# Tuning a helical minibinder against a DUF3558 protein

The target is a DUF3558 domain-containing protein from Amycolatopsis, or possibly one domain of it. Its binding site spans several strands, the loops around them and a neighboring helix.

Target sequence: MAGAPASSSSLPTTTSSSAPPPAPFVPAVSPAHLSAACPFLSPAEFAKTFDDTDVDASSERPQTHQDQFTAYNCEYRLADPPGTHLGTLTVGGVPSLLSPQKALQLFSESCADDVQSLYEAAMYCDTKDGGTDIVVAKFSHGETRLATISLVNPPDGTMRAEYTAVMKTLEGRL

Starting binder, 81 residues: QMTLKELFEAFLRLFRDYLRDRSLAKGETDKKMKKYANGEGEEAEEKKEEIKEEFAEEMAELDRELEEQIYEPLEEYRRGQ

The binder lays helix 1 across the site, while helix 2 meets the edge at target His65 and Gln66. Nothing here is measured in a lab: structures are predicted, and each outcome is a model's judgment of the interface. Every mutant is made from, and compared with, the best design so far, called the template. Mutations are always in the binder.

## The middle of helix 1

Arg20Tyr replaces an arginine that only grazes target Asp133. The mutant scores far below the template, and the model cannot place it reliably. Target Asp129 is also nearby, so a positive charge may matter more here than the faint contact suggests.

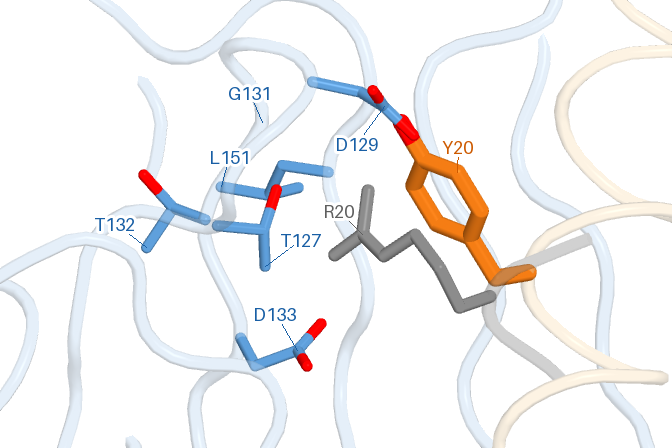
Arg20Tyr near target Asp129 and Asp133, with the old side chain gray, the new one orange and target residues blue. Only one of the repeated predictions is pictured each time, with dashes for its possible hydrogen bonds; a bond that most other predictions lack is treated as absent in the text.

Ser23Pro changes a residue in light contact with target Ser150 and Val152. Predicted binding is much weaker, with no dependable pose. Proline lacks the backbone NH that a helix uses for hydrogen bonding, and probably distorts helix 1.

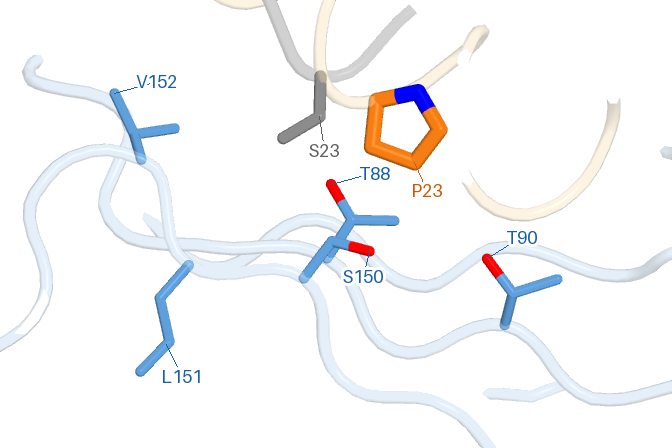
Ser23Pro with target Thr88, Thr90, Ser150 and Val152.

Phe15Ser removes a ring that rests on target Phe69, Ala71 and Thr90. By the model, this mutant is far less likely to bind, and its placement is uncertain. A small polar serine presumably leaves that largely nonpolar patch uncovered.

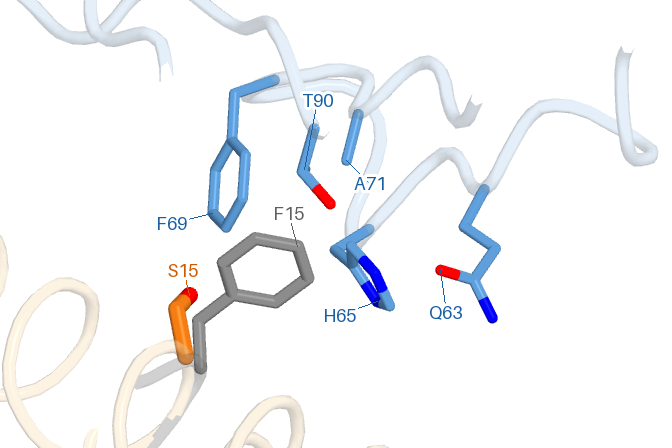
Phe15Ser, laid onto the template's pose, with target Phe69, Ala71 and Thr90.

Arg13Lys alters a residue that lies against target Leu106, forms a salt bridge with Glu109 and sits near the like-charged Lys102. The mutant underperforms badly in silico and has no trustworthy pose. Since the charge is unchanged, arginine's reach or flat, hydrogen-bonding tip may be what counts.

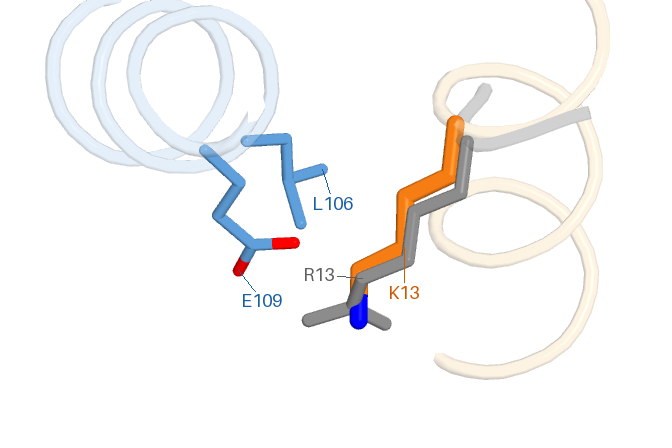
Arg13Lys with target Leu106 and Glu109.

Leu12Ile/Arg16Tyr/Ser23Ala/Lys26Tyr spans much of the helix. Leu12 nestles among target Val94, Leu106 and Leu146; Arg16 pairs with Glu109 and hydrogen bonds to the Leu106 backbone. Ser23 brushes Ser150 and Val152, while Lys26 engages Glu60, His85 and Thr88. The combination scores far lower, without a reliable pose. Lost salt bridges and reshaped packing are plausible causes, but no single mutation can be blamed.

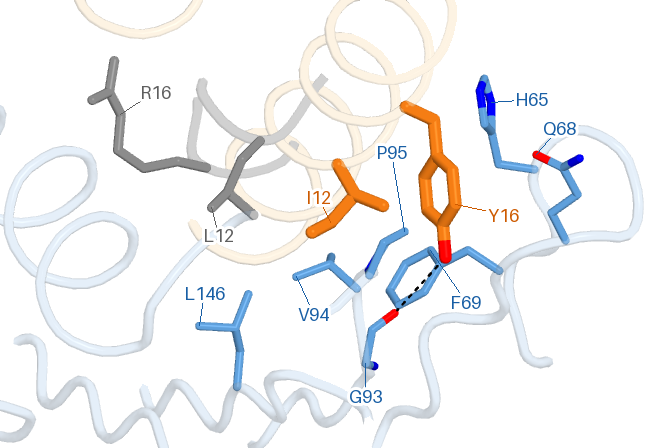
Leu12Ile and Arg16Tyr, with target Phe69, Val94, Pro95 and Leu146 among the residues drawn.

Arg20Asn/Ser23Tyr/Lys26Tyr/Asp30Leu revisits Arg20 by target Asp133, Ser23 by Val152 and Lys26 at Glu60, and includes Asp30, which leans on Thr84. Predicted binding falls sharply, and the model finds no convincing arrangement. Removing positive charge and adding bulky rings could both contribute.

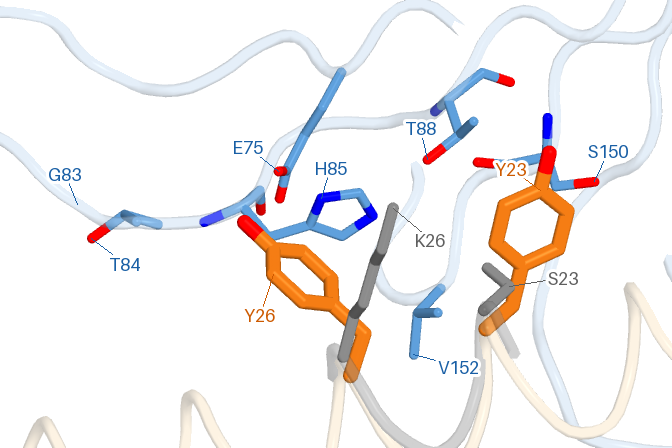
Lys26Tyr and Ser23Tyr, laid onto the template's pose, with target Glu75, His85, Thr88 and Val152.

## The end of helix 1 and the loop beyond

Ala37His changes a loop residue that has no consistent contact with the target. The mutant outperforms the template in silico and takes its place. His37 settles against target Pro81, where a flat ring can plausibly add packing that alanine cannot reach.

Other contacts shift too. Binder Arg20 gains a salt bridge to target Asp129 and a hydrogen bond to the Leu151 backbone, binder Asp30 pairs with target Arg77, and binder Arg13 no longer crowds target Lys102. The benefit may therefore extend beyond the loop.

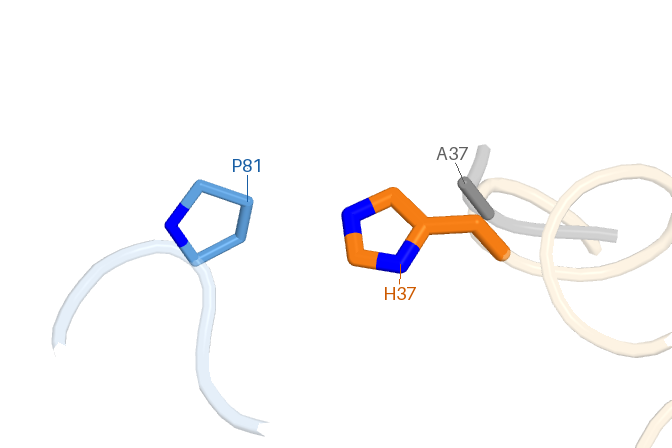
Ala37His with target Pro81.

Asp30Ser replaces the aspartate that now pairs with target Arg77, touches Thr84 and His85, and hydrogen bonds to the His85 backbone. Predicted binding is stronger, so this mutant becomes the template. Serine keeps the packing and the backbone bond but gives up the salt bridge, and helix 2 loses hydrogen bonds to target Gln63 and Gln66. The contacts do not explain the gain, but they show that a salt bridge can be dispensable.

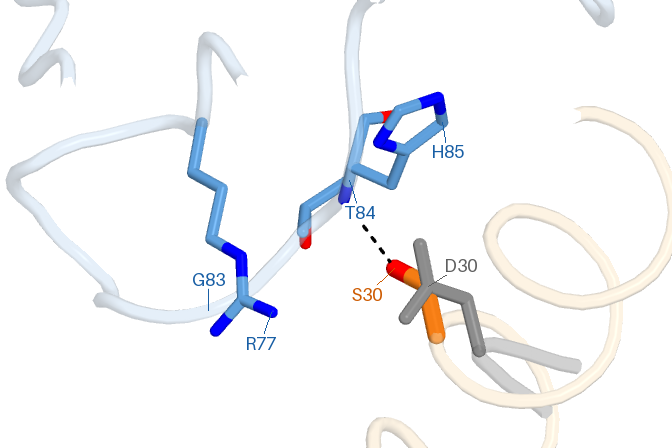
Asp30Ser with target Arg77, Gly83, Thr84 and His85.

Ser23Glu lengthens a side chain that just reaches target His85, Ser150 and Val152. It scores level with the template, which is retained. Glu23 hydrogen bonds to His85 and Thr88 and packs more fully, while binder Arg20 loses a hydrogen bond to target Thr127. Such gains and losses may cancel, as may the cost of partly burying a charge.

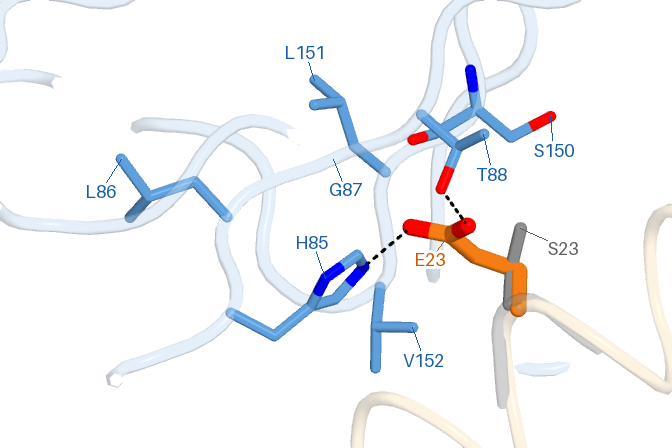
Ser23Glu with target His85, Thr88, Ser150 and Val152.

## Helix 2 and the length of helix 1

Leu74Lys swaps a helix 2 leucine that rests on target Gln66. Predicted binding is essentially unchanged, and the template stays. Lys74 makes no lasting target contact, although binder Tyr71 now meets Gln66. The leucine's contact seems minor or easily replaced.

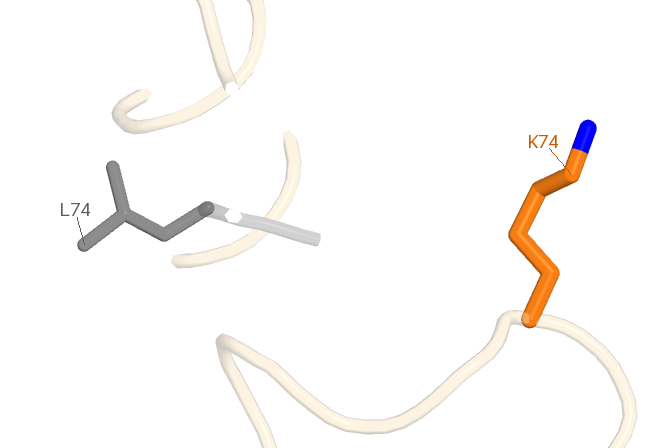
Leu74Lys, with the old binder laid onto the new pose and no target residue near enough to draw.

Arg13His/Phe15Arg/Asp17Glu/Ser23Asp returns to helix 1. Arg13 touches target Leu106 and pairs with Glu109, Phe15 lies on His65 and Phe69, Asp17 skims Ser110, and Ser23 lightly meets His85, Ser150 and Val152. The model rates this mutant much less likely to bind and cannot settle its position. Both Arg13 and Phe15 were sensitive when changed alone, making them likely suspects, though the effects are not separated here.

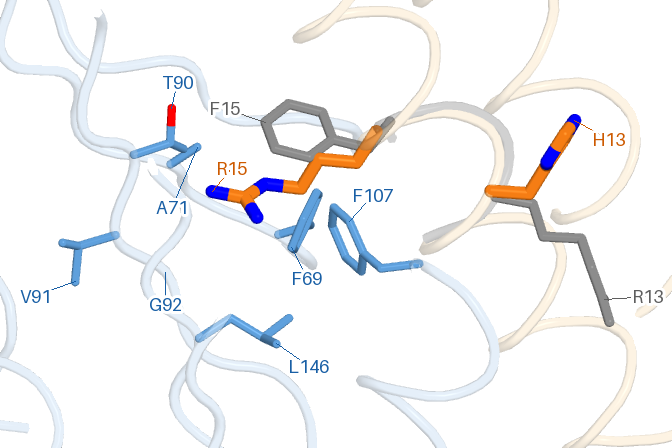
Phe15Arg and Arg13His, laid onto the template's pose, with target Phe69, Ala71, Thr90 and Phe107.

Leu66Met changes a helix 2 residue lying against target His65. The mutant performs about as well as the template in silico and is not kept. Met66 hardly reaches His65, while binder Glu67 gains backbone-involving hydrogen bonds with target Gln66. This edge appears to tolerate small rearrangements.

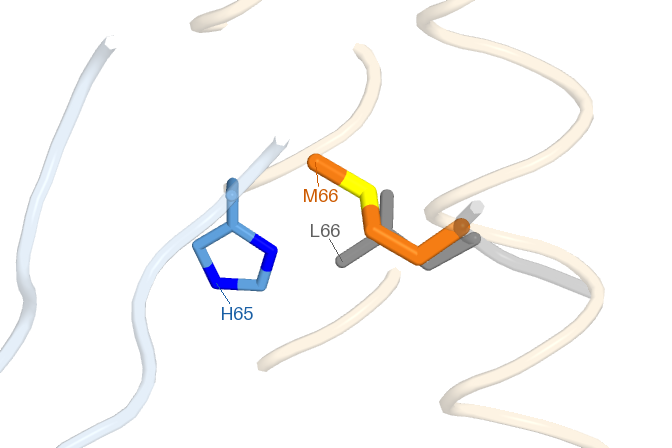
Leu66Met with target His65.

Asp17His replaces a residue in marginal contact with target Ser110. The two designs score alike, so Asp17 remains. His17 sits more closely on Ser110, and binder Arg22 gains a hydrogen bond to target Gln63 as binder Arg20 loses one to Thr127. Extra contact at this rim apparently brings little net benefit.

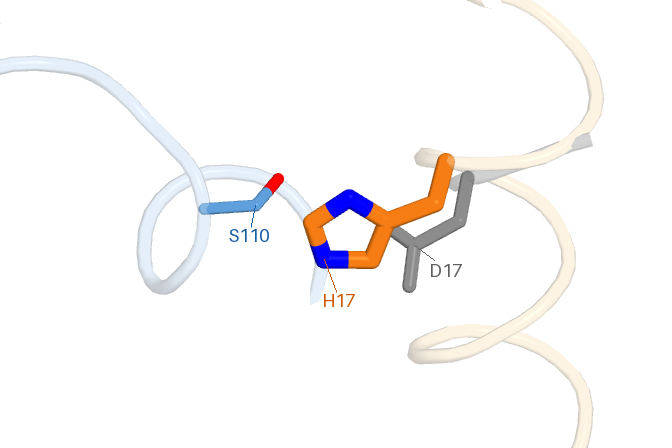
Asp17His with target Ser110.

Lys5Glu/Phe8Trp/Phe11Met/Thr29Arg alters both ends of helix 1. Lys5 lies along target Leu97 and Leu98, and Phe8 rests on Gln68, Val94 and Pro95. Neither Phe11 nor Thr29 holds a steady target contact in the template. The mutant scores above it, and all four mutations are carried forward.

Trp8 keeps the old ring's partners and adds target Phe69, Met11 reaches Gln68, and Arg29 forms a salt bridge with Glu75. Glu5 still touches Leu97, and binder Glu9 now pairs with target Lys102. Broader aromatic packing and better charge matching could both help, but the credit belongs to the set.

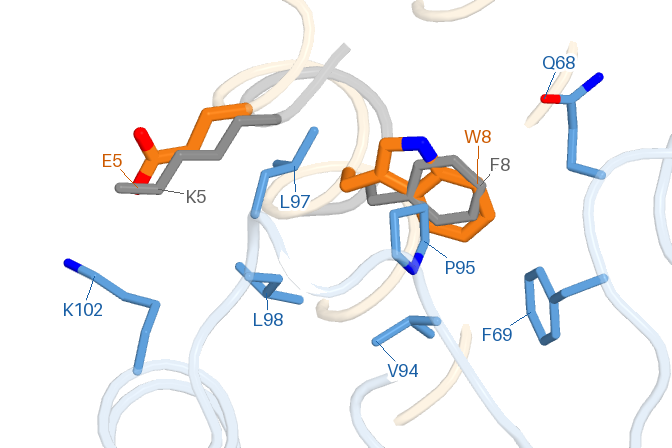
Phe8Trp and Lys5Glu with target Gln68, Phe69, Val94, Pro95, Leu97 and Lys102.

Glu9Lys/Arg16Glu/Leu24Val/Arg29His changes Glu9, paired with target Lys102; Arg16, paired with Glu109; Leu24, resting on Asp129; and Arg29, paired with Glu75. Predicted binding is far weaker, and the binder adopts a different pose. Glu16 now lies by target His65, Gln66 and Phe69, Lys9 grazes Gln63 and His65, and Val24 and His29 make no steady contact. In the old pose, the reversed charges would face like charges on the target helix, which may explain the move.

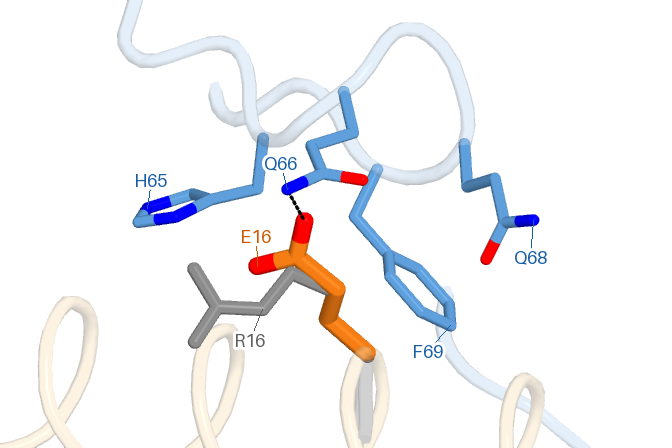
Arg16Glu, with the old binder laid onto the new pose, near target His65, Gln66, Gln68 and Phe69.

## Around target Gln66 and the flanking contacts

Leu74Ile reshapes a side chain that now touches target Gln66 and Gln68. By the model, binding is neither more nor less likely, and the template holds. Ile74 keeps the same partners. As with lysine earlier, the position seems undemanding.

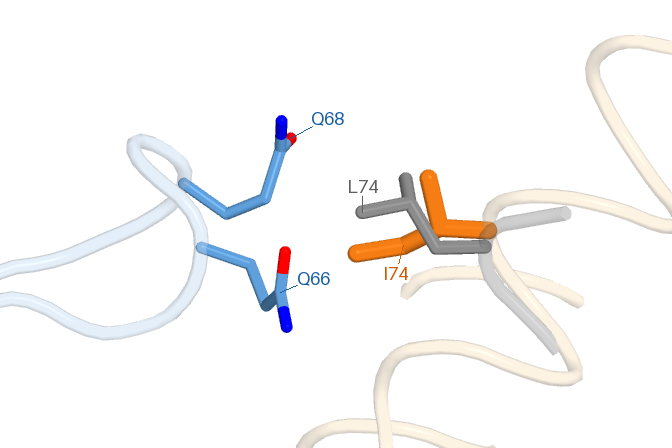
Leu74Ile with target Gln66 and Gln68.

Glu67Asp shortens a residue that hydrogen bonds with target His65 and Gln66. It ties with the template in silico and is set aside. Asp67 still bonds to His65 and, through its own backbone, to Gln66, but loses the bond to the Gln66 backbone. Binder Ile70 picks up target Phe69. Either acidic side chain appears adequate.

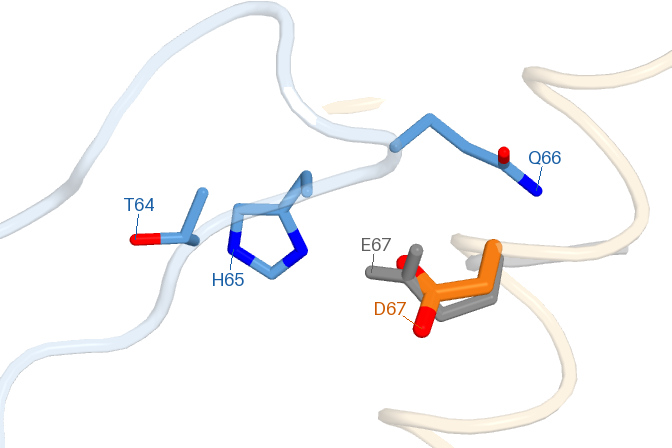
Glu67Asp with target Thr64, His65 and Gln66.

Lys26Arg/His37Phe/Glu67Ser/Leu74His involves Lys26 at target Glu60, His85 and Thr88, His37 on Pro81, Glu67 bonded to His65 and Gln66, and Leu74 on Gln66 and Gln68. This mutant scores below the template and is not adopted. Arg26 preserves the lysine's contacts and adds Glu75, and Phe37 still covers Pro81. Ser67 and His74 only skim the target, however, and binder Met11 and Tyr18 lose their contacts with target Gln68 and His65. A loosened edge is a possible cause, though the individual effects remain unknown.

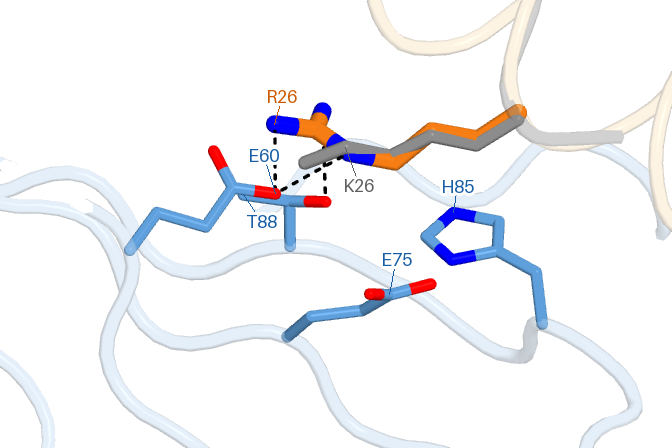
Lys26Arg with target Glu60, Glu75, His85 and Thr88.

## What this target wants

The best design carries Lys5Glu/Phe8Trp/Phe11Met/Thr29Arg/Asp30Ser/Ala37His. It scores far above the starting binder, and its predicted interface is confident.

Final sequence: QMTLEELWEAMLRLFRDYLRDRSLAKGERSKKMKKYHNGEGEEAEEKKEEIKEEFAEEMAELDRELEEQIYEPLEEYRRGQ

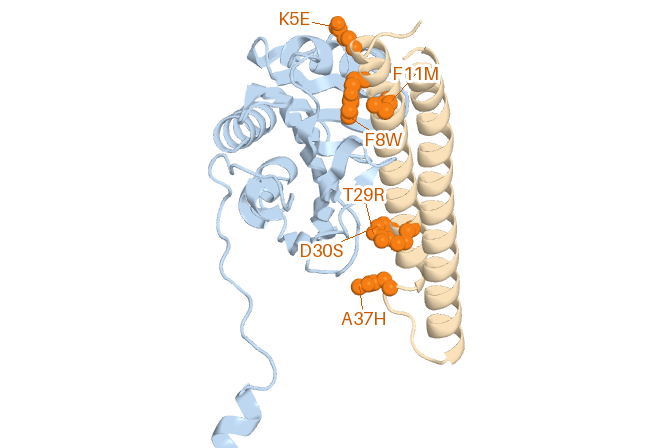
The final complex, with the target pale blue, the binder pale orange and side chains that differ from the start as orange spheres.

The predictions favor an unbroken helix 1 with a hydrophobic face. Binder Trp8, Leu12, Phe15 and Leu19 cover a surface that includes target Phe69, Thr90, Val94, Leu106 and Phe107. The evidence is most direct for a large nonpolar side chain at binder position 15.

Around that face, they favor complementary charges. Binder Arg13 and Arg16 meet target Glu109, Arg20 meets Asp129 and Asp133, Arg22 and Lys26 meet Glu60, Arg29 meets Glu75, and Glu9 meets Lys102. Single mutants support keeping arginine at positions 13 and 20; the other pairings rest on modelled contacts and, in some cases, combined mutations.

Farther along the binder, the model prefers serine to aspartate at position 30, and histidine to alanine at position 37, beside target Pro81. Positions 17, 66, 67 and 74 accept the single substitutions tried without gaining from them, as does position 23 with glutamate. The predictions argue against proline at 23, a small polar residue at 15, tyrosine at 20, even lysine at 13, and sets of mutations that strip or reverse the paired charges along helix 1.